# Substitutions in a nanobody against a phage associated protein

The target is a phage associated protein from Gammaproteobacteria, or possibly one domain of it.

Target sequence: MANLTIEYGSLFRKEFANFPVKDQDAIVEFVEHIQNFGFTNLEGRNKSSDNVHKNDPHFAQKVKYARENHLWHYHIGILAFDLSKPFGDRTSEYVLHYQRVSDRVKIVDYSAHPPFNLPTASYLR

Starting nanobody, numbered sequentially along the chain: EVQLVESGGGLVQPGGSLRLSCAASGFAFEFYGMSWVRQAPGKGLEWVSYISNFEGNTNYADSVKGRFTISRDNSKNTLYLQMNSLRAEDTASYYCARISILSGYFDVWGQGTLVTVSS

Predicted structure:
């Protein structure tokens, strides 16, 4: 039973209308899921964004930035979930970026993955 | 459970005003476009007004432009319809309706609130 306070970054709010409707629906499904159930029983991979690939040329900077800003990303199943992976660890081409501190969640950005790019500081406002 | 509950209807004289409210629960209200739809006694449904998700672009049926104002307060999960300069032909049950993201059709409806404009 989740008791999360959910907020939205100012650039995310402006850009949401421009996402394709299937992407909008998938984002809303994630938000409604965590409101009702928290982070349990999510189909997609949900990882702290400090879990940067060791070969990333900006490894140290990304780890530091992700930790300082409490960044996470969720694979929302767009274009599709990779069904070769188990439930709870399924990847997809697009991810939703959010900040998570205690019971507060702030949805900040939506982007392709790969490449692994973290939301810029302007998206965290 | 996904719910929409309208309130604020009643009896009003021609030229008067009413403000309808629609309380939303059980879904992420801020993401959804919303509409008001009305049904006069013995008639079919008539779309009245639309407001988009988040920052609320609006649109109105010609029959109500300039007299009705749709708005939303996302912090209260509430949709509003301010009705001014009411006329007898505005007499109807007023419904709020949620717009499906995927289909663009109305997928959730309230039970309605009756507005009667009469001397």
């Amino acid at each position: 039973m989740a008791n999360l306070t959910i907020e939205y970054g100012s650039l995310f709010r402006k850009e949401f209308a421009n996402f394709p409707v299937k992407d909008q629906d998938a984002i809303v499904e994630f938000v409604e899921h965590i409101q009702n159930f928290g982070f349990t029983n999510l189909e997609g991979r949900n990882k702290s964004s400090d879990n940067v690939h060791k070969n990333d040329p900006h490894f140290a900077q990304k780890v530091k930035y992700a930790r300082e800003n409490h960044l996470w990303h969720y694979h929302i199943g767009i274009l599709a979930f990779d069904l070769s992976k188990p439930f709870g660890d399924r990847t997809s081409e697009y991810v939703l970026h959010y900040q998570r501190v205690s019971d507060r969640v702030k949805i900040v950005d939506y982007s392709a993955h790969p490449p692994f790019n973290l939301p810029t500081a302007s998206y965290l406002r | 459970e996904v719910q929409l509950v309208e309130s604020g209807g009643g009896l009003v004289q021609p030229g008067g005003s009413l403000r309808l409210s629609c309380a939303a629960s059980g879904f992420a209200f801020e993401f959804y476009g919303m509409s008001w739809v009305r049904q006069a006694p013995g008639k079919g449904l008539e779309w009245v007004s639309y407001i988009s998700n988040f920052e609320g672009n609006t649109n109105y049926a010609d029959s109500v432009k300039g007299r009705f104002t749709i708005s939303r307060d996302n912090s209260k999960n509430t949709l509003y319809l301010q009705m001014n300069s009411l006329r007898a032909e505005d007499t109807a049950s007023y419904y709020c309706a949620r717009i499906s993201i995927l289909s663009g059709y109305f997928d959730v409806w309230g039970q309605g609130t009756l507005v009667t404009v009469s001397s």

All structures and outcomes described here come from computational prediction, and none rests on an experimental measurement.

## Trial 1: aspartate in place of Phe54

Aspartate in place of the binder's Phe54, in CDR2, is predicted to be strongly deleterious relative to the starting design, which serves as the first reference. Phe54 lies against target Tyr8, Arg13 and Phe16, whereas the variant cannot be placed reliably on the target. Although aspartate could in principle pair with Arg13, it probably cannot make up for the loss of a broad nonpolar ring.

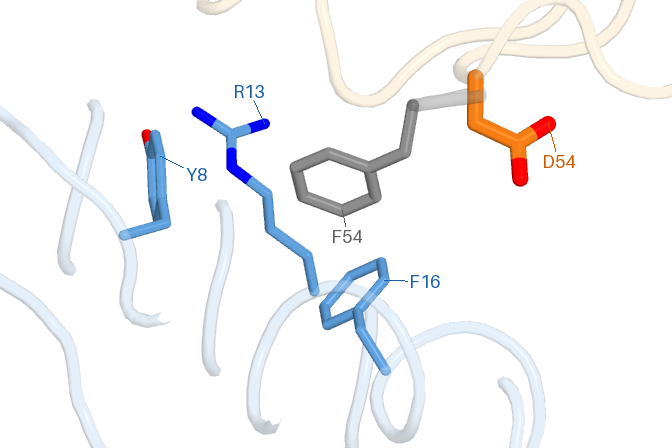
Aspartate in place of binder Phe54 near target Tyr8, Arg13 and Phe16, with the old side chain gray, the new one orange and target residues blue. The close-ups each come from a single predicted structure, whose polar contacts are dashed; only those that persist from model to model count as bonds in the text.

## Trial 2: leucine in place of Phe31

With leucine in place of Phe31 in the binder's CDR1, the modelled interface deteriorates. The phenylalanine occupies a hydrophobic patch formed by target Tyr8, Phe16, Ile27, Val28 and Val31. Leucine is also nonpolar but smaller, and may fill the patch less well in this design, though no dependable model of the complex emerges to show it.

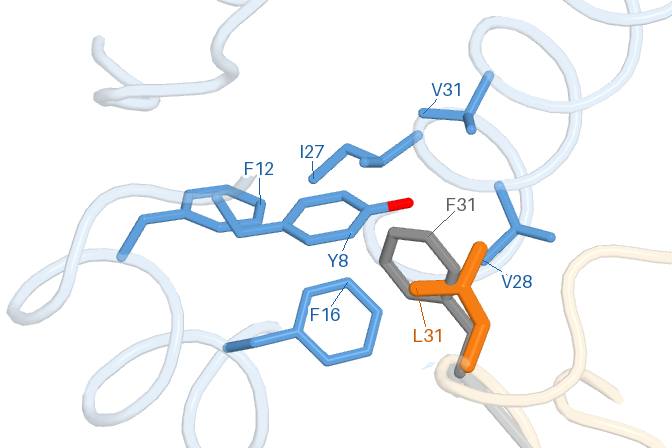
Leucine in place of binder Phe31, overlaid on the earlier pose, near target Tyr8, Phe16, Ile27, Val28 and Val31.

## Trial 3: asparagine in place of Phe31

Asparagine in place of the binder's Phe31 is computed to be highly unfavorable, and the binding mode becomes uncertain. Burying an amide among the target's aromatic and aliphatic side chains would strip it of water while offering few hydrogen-bond partners, which may explain why it fares worse than leucine.

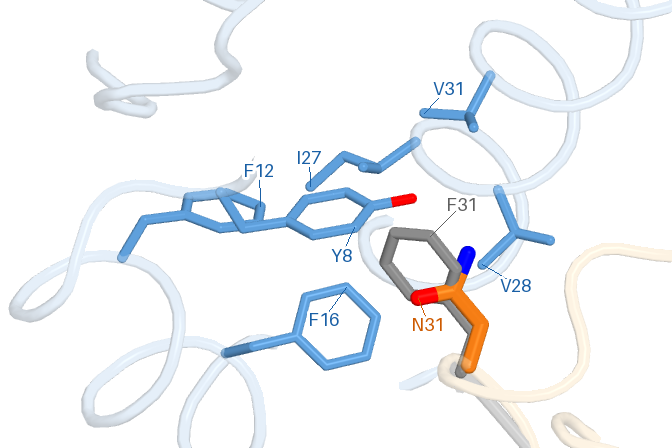
Asparagine in place of binder Phe31, overlaid on the earlier pose, near target Tyr8, Phe16, Ile27, Val28 and Val31.

## Trial 4: aspartate in place of Glu30

Aspartate in place of Glu30, in the binder's CDR1, is predicted to be severely damaging. Glu30 rests against target Tyr8 and forms a salt bridge with target Arg13; the variant has no well-defined pose. Because aspartate keeps the charge but is one methylene shorter, reach seems to matter here.

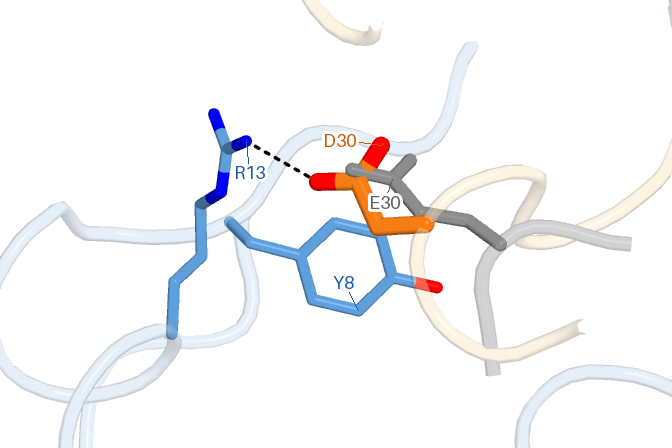
Aspartate in place of binder Glu30, with target Tyr8 and Arg13.

## Trial 5: leucine in place of Phe27 and phenylalanine in place of Asn53

Leucine in place of the binder's Phe27 (CDR1), together with phenylalanine in place of Asn53 (CDR2), is predicted to be beneficial, and the pair enters the reference. Phe27 only grazes target Glu32, while Leu27 settles against Met1, Glu32 and Gln35. Likewise, Asn53 makes marginal contact with target Phe16, while Phe53 covers Phe16 and Ala17.

Binder Glu30 gains a hydrogen bond to target Tyr8 but loses its salt bridge with Arg13, and the backbone of binder Ala28 loses its hydrogen bond to target Glu32. Added packing at both edges of the hydrophobic patch plausibly outweighs these losses, but this trial cannot apportion the credit.

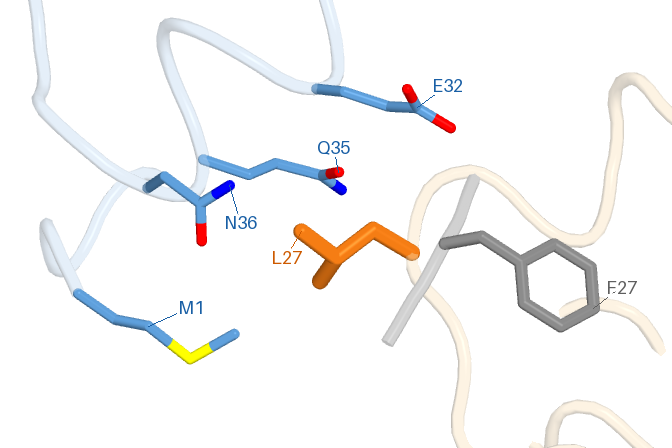
Leucine in place of binder Phe27, with target Met1, Glu32, Gln35 and Asn36.

## Trial 6: isoleucine in place of Leu27 and methionine in place of Tyr32

The modelled interface deteriorates sharply with isoleucine in place of Leu27 and methionine in place of Tyr32, both in the binder's CDR1. In the reference, Leu27 meets target Met1, Glu32 and Gln35, and Tyr32 lies on target Val28 and hydrogen-bonds to Glu32. The variant finds no convincing pose. Methionine lacks the tyrosine hydroxyl and isoleucine branches closer to the backbone, so either could be responsible.

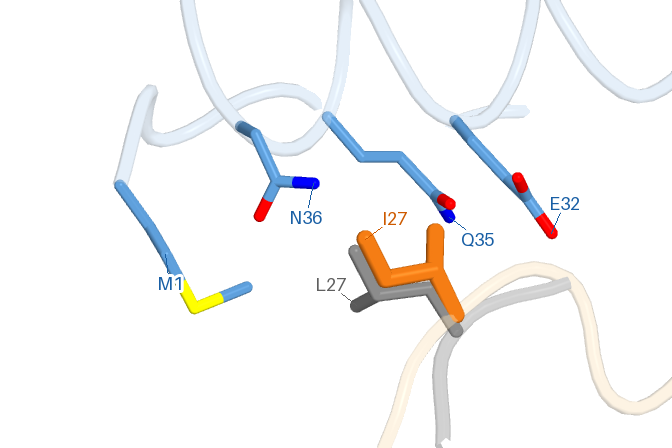
Isoleucine in place of binder Leu27, with target Met1, Glu32, Gln35 and Asn36.

## Trial 7: leucine in place of Phe31

Leucine in place of the binder's Phe31, now alongside Leu27 and Phe53, is computed to be highly unfavorable. Phe31 still contacts target Tyr8, Phe16, Ile27, Val28 and Val31, and the leucine variant again cannot be positioned with confidence. This version of the binder appears to depend on the larger ring.

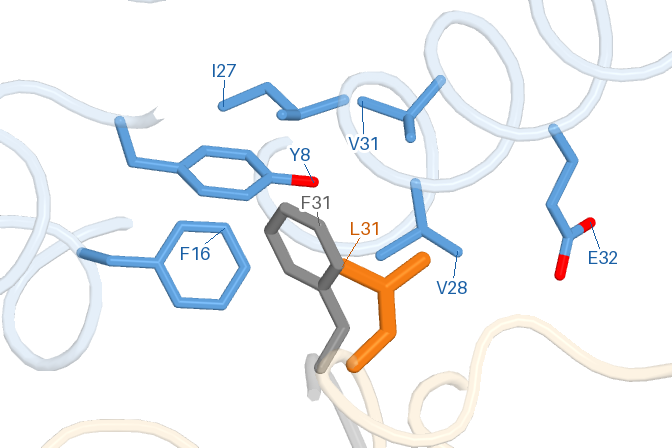
Leucine in place of binder Phe31, overlaid on the earlier pose, near target Tyr8, Phe16, Ile27, Val28, Val31 and Glu32.

## Trial 8: arginine in place of Glu55 and glutamate in place of Ile101

Arginine in place of the binder's Glu55 (CDR2), combined with glutamate in place of Ile101 (CDR3), is predicted to be strongly deleterious. In the reference, Glu55 forms a salt bridge with target Arg13 and Ile101 leans on target Val28; the variant's pose is unresolved. Each substitution could introduce repulsion, Arg55 with target Arg13 and Glu101 with target Asp25, and their effects cannot be separated.

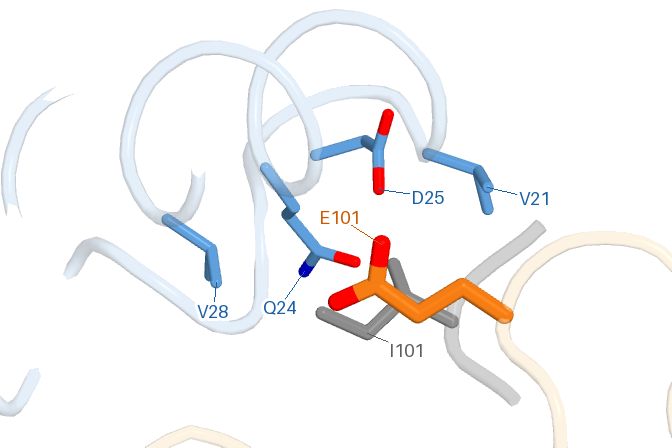
Glutamate in place of binder Ile101, overlaid on the earlier pose, near target Val21, Gln24, Asp25 and Val28.

## Trial 9: asparagine in place of Ile101

Asparagine in place of the binder's Ile101 is predicted to be severely damaging, and no reliable complex is obtained. Asparagine is uncharged, so the loss needs no repulsion to explain it. The likelier cause is the removal of a nonpolar partner for target Val28.

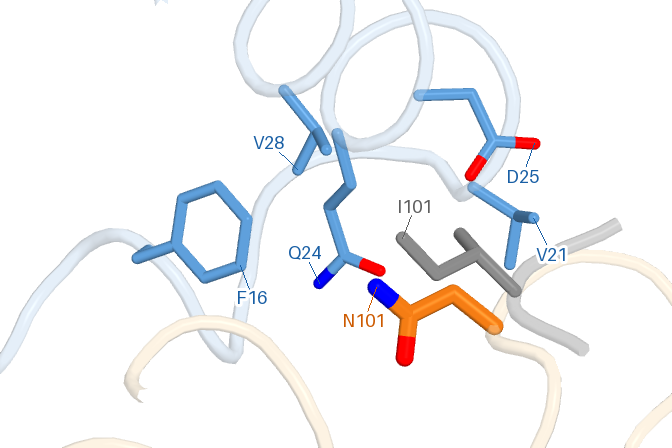
Asparagine in place of binder Ile101, with target Phe16, Val21, Gln24, Asp25 and Val28.

## Trial 10: methionine in place of Gly26

With methionine in place of Gly26 in the binder's CDR1, the modelled interface improves greatly, and the variant becomes the reference. Neither residue makes a consistent contact with the target, and the contact gained lies elsewhere, between binder Ile101 and target Gln24. The contacts do not account for so large an effect. Replacing a flexible glycine may restrain the loop, but this is conjecture.

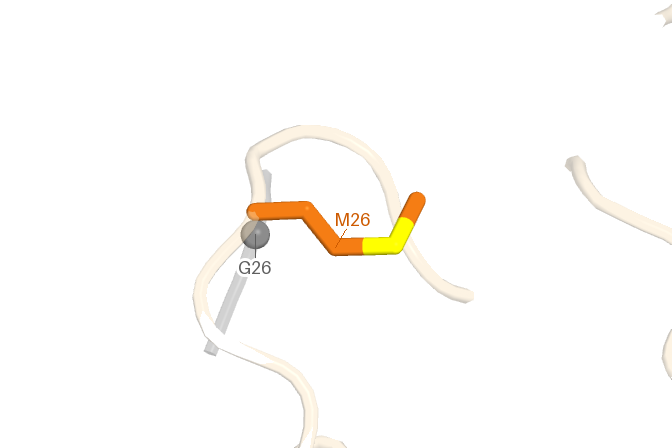
Methionine in place of binder Gly26, with no target residue near enough to be drawn.

## Trial 11: tryptophan in place of Phe31

Tryptophan in place of the binder's Phe31 is computed to be highly unfavorable. In this reference, Phe31 touches target Tyr8, Phe16, Val28 and Val31. Tryptophan hydrogen-bonds to Tyr8, keeps Phe16 and Val28 and reaches Phe12, but loses Val31. The indole is probably too bulky to sit well in the patch, and its new hydrogen bond does not compensate.

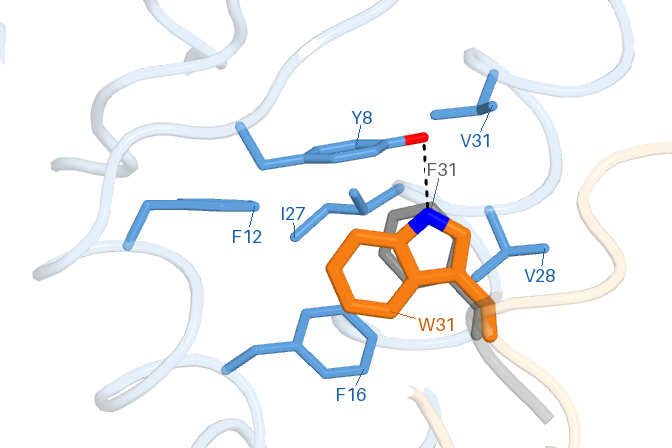
Tryptophan in place of binder Phe31, with target Tyr8, Phe12, Phe16, Ile27, Val28 and Val31.

## Trial 12: tyrosine in place of Phe54 and threonine in place of Glu55

Tyrosine in place of the binder's Phe54, with threonine in place of Glu55, is predicted to be strongly deleterious. The reference sets Phe54 against target Tyr8 and Arg13 and pairs Glu55 with Arg13, whereas the variant lacks a trustworthy pose. Threonine cannot form the salt bridge, and the tyrosine hydroxyl may be hard to accommodate. As in trial 8, the loss of Glu55 is not tested alone.

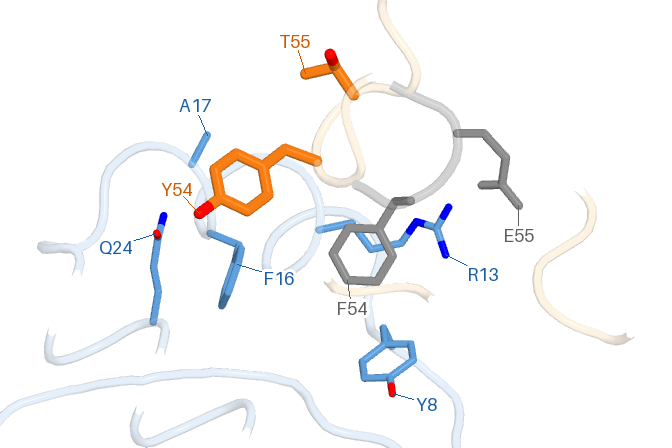
Tyrosine and threonine in place of binder Phe54 and Glu55, overlaid on the earlier pose, near target Tyr8, Arg13, Phe16, Ala17 and Gln24.

## Trial 13: leucine in place of Phe31

Leucine in place of the binder's Phe31, this time with Met26 present, is predicted to be advantageous and is carried into the reference. Leucine retains the phenylalanine's contacts with target Tyr8, Phe16, Val28 and Val31, while binder Ala28 ceases to touch target Glu32. These contacts do not explain the gain.

The same substitution is unfavorable in trials 2 and 7, and only Met26 distinguishes this variant from that of trial 7. The preferred side chain at position 31 therefore appears to depend on the rest of CDR1, perhaps through the way the loop is seated.

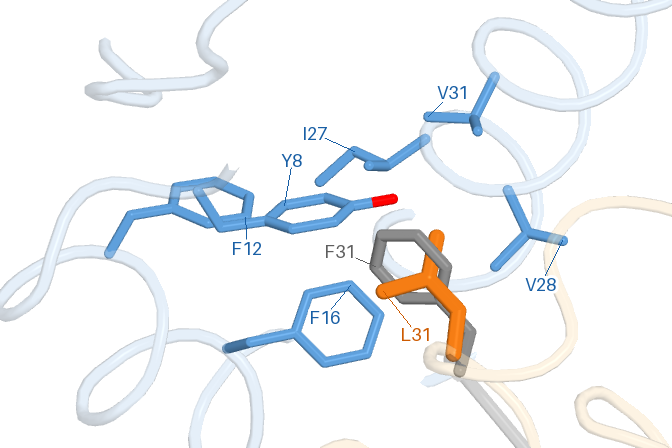
Leucine in place of binder Phe31, with target Tyr8, Phe12, Phe16, Ile27, Val28 and Val31.

## Trial 14: lysine in place of Ile101

The modelled interface deteriorates with lysine in place of the binder's Ile101. Lysine preserves the contacts with target Gln24, Asp25 and Val28, extends to Phe16 and hydrogen-bonds to Gln24. Its aliphatic stem may partly stand in for isoleucine, as asparagine presumably cannot, but confining a flexible, charged side chain may cost more than the added contacts return.

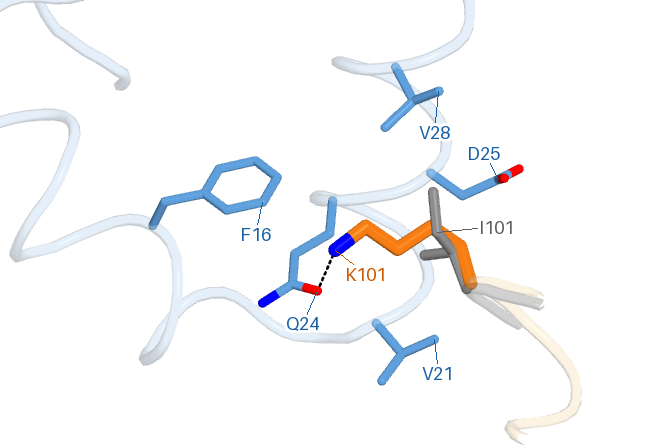
Lysine in place of binder Ile101, with target Phe16, Val21, Gln24, Asp25 and Val28.

## Trial 15: asparagine in place of Phe53

Asparagine in place of the binder's Phe53, a return to the starting residue, is computed to be highly unfavorable. It still touches target Phe16 but no longer reaches Ala17. This trial isolates one substitution from trial 5 and suggests that, in the current reference, nonpolar coverage of these helical residues contributes substantially.

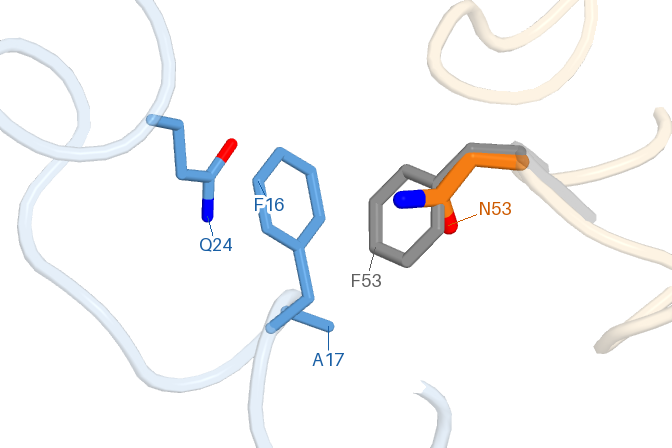
Asparagine in place of binder Phe53, with target Phe16, Ala17 and Gln24.

## Trial 16: phenylalanine in place of Leu27 and Leu31

Phenylalanine in place of both Leu27 and Leu31 of the binder is predicted to be severely damaging. Leu27 lies against target Met1, Glu32, Gln35 and Asn36, whereas Phe27 only brushes Glu32 and Gln35. Phe31 keeps the contacts of Leu31 and adds target Ile27. Elsewhere, the backbone hydrogen bond from binder Ala28 to target Gln35 disappears, as does the contact of binder Ile101 with target Gln24.

Trial 13 already favors leucine at position 31. The larger loss here suggests that position 27 also contributes, although it is never changed alone.

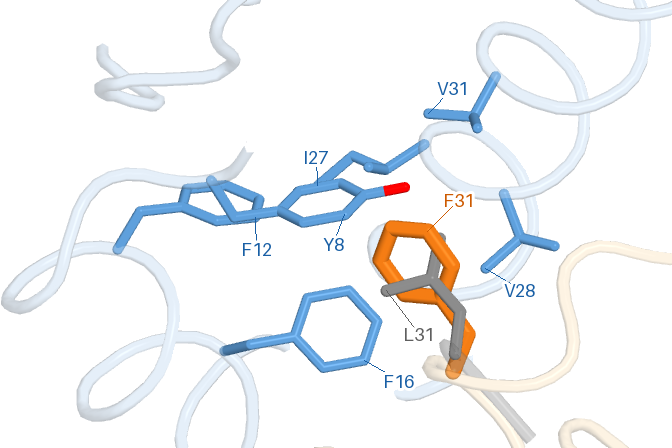
Phenylalanine in place of binder Leu31, with target Tyr8, Phe12, Phe16, Ile27, Val28 and Val31.

## Trial 17: phenylalanine in place of Glu30

With phenylalanine in place of the binder's Glu30, the modelled interface deteriorates markedly. Both side chains rest against target Tyr8, but only glutamate hydrogen-bonds to it. Together with the aspartate result, this suggests that the position needs a polar group on a side chain long enough to reach its partner.

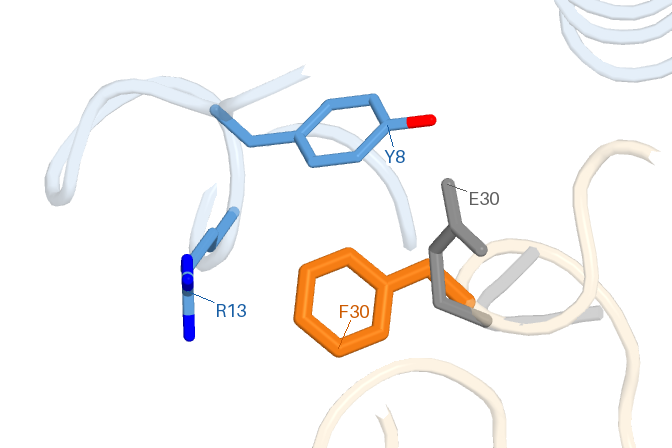
Phenylalanine in place of binder Glu30, with target Tyr8 and Arg13.

## Trial 18: tryptophan in place of Phe53

Tryptophan in place of the binder's Phe53 is predicted to be deleterious, though less so than asparagine. It maintains contact with target Phe16 and Ala17 and adds Gln24, so lost contacts are not the explanation. An aromatic side chain seems to suit the site, with the smaller ring perhaps fitting more easily.

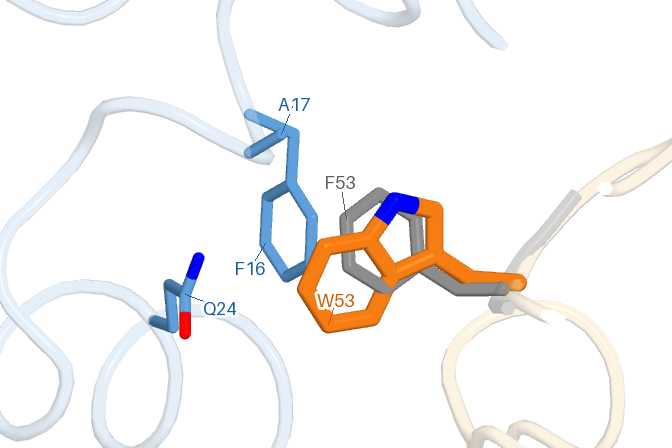
Tryptophan in place of binder Phe53, with target Phe16, Ala17 and Gln24.

## The resulting design and what the predictions favor

The best design overall is that of trial 13, which carries Met26, Leu27, Leu31 and Phe53. Its interface is modelled with confidence and is computed to be far more favorable than that of the starting nanobody.

Final sequence: EVQLVESGGGLVQPGGSLRLSCAASMLAFELYGMSWVRQAPGKGLEWVSYISFFEGNTNYADSVKGRFTISRDNSKNTLYLQMNSLRAEDTASYYCARISILSGYFDVWGQGTLVTVSS

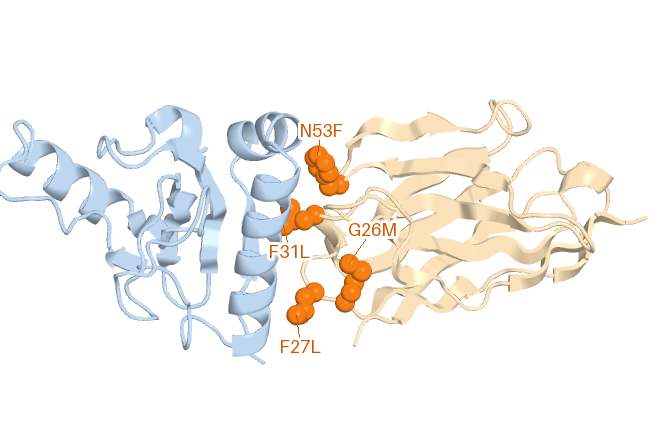
The whole final complex, with the target pale blue, the binder pale orange and the side chains that differ from the start as orange spheres.

The predictions favor nonpolar coverage of the patch formed by the target's strand residue Tyr8 and helical Phe16, Val28 and Val31. Binder position 31 sits at its center and prefers leucine when Met26 is present, but phenylalanine with Gly26. Around it, the models favor phenylalanine at binder positions 53 and 54, covering target Phe16, Ala17, Tyr8 and Arg13, and isoleucine at 101, against target Gln24, Asp25 and Val28. Methionine at binder position 26 is strongly favored despite making no steady contact.

At the rim, the favored design hydrogen-bonds binder Glu30 to target Tyr8 and the backbone of binder Ala28 to target Gln35. It also sets binder Leu27 against target Met1 and Glu32, pairs binder Glu55 with target Arg13, and hydrogen-bonds binder Tyr32 to target Glu32, although the evidence for these side chains comes only from combined substitutions. Binder Leu102, which touches target Lys22 and Asp25, is untested.

The predictions disfavor polar or charged replacements at binder positions 31, 53, 54 and 101, a shorter or nonpolar side chain at 30, and tryptophan at 31 or 53. On this target they reward side chains that fit the surface, and extra contacts from a bulkier or charged residue do not ensure a better design.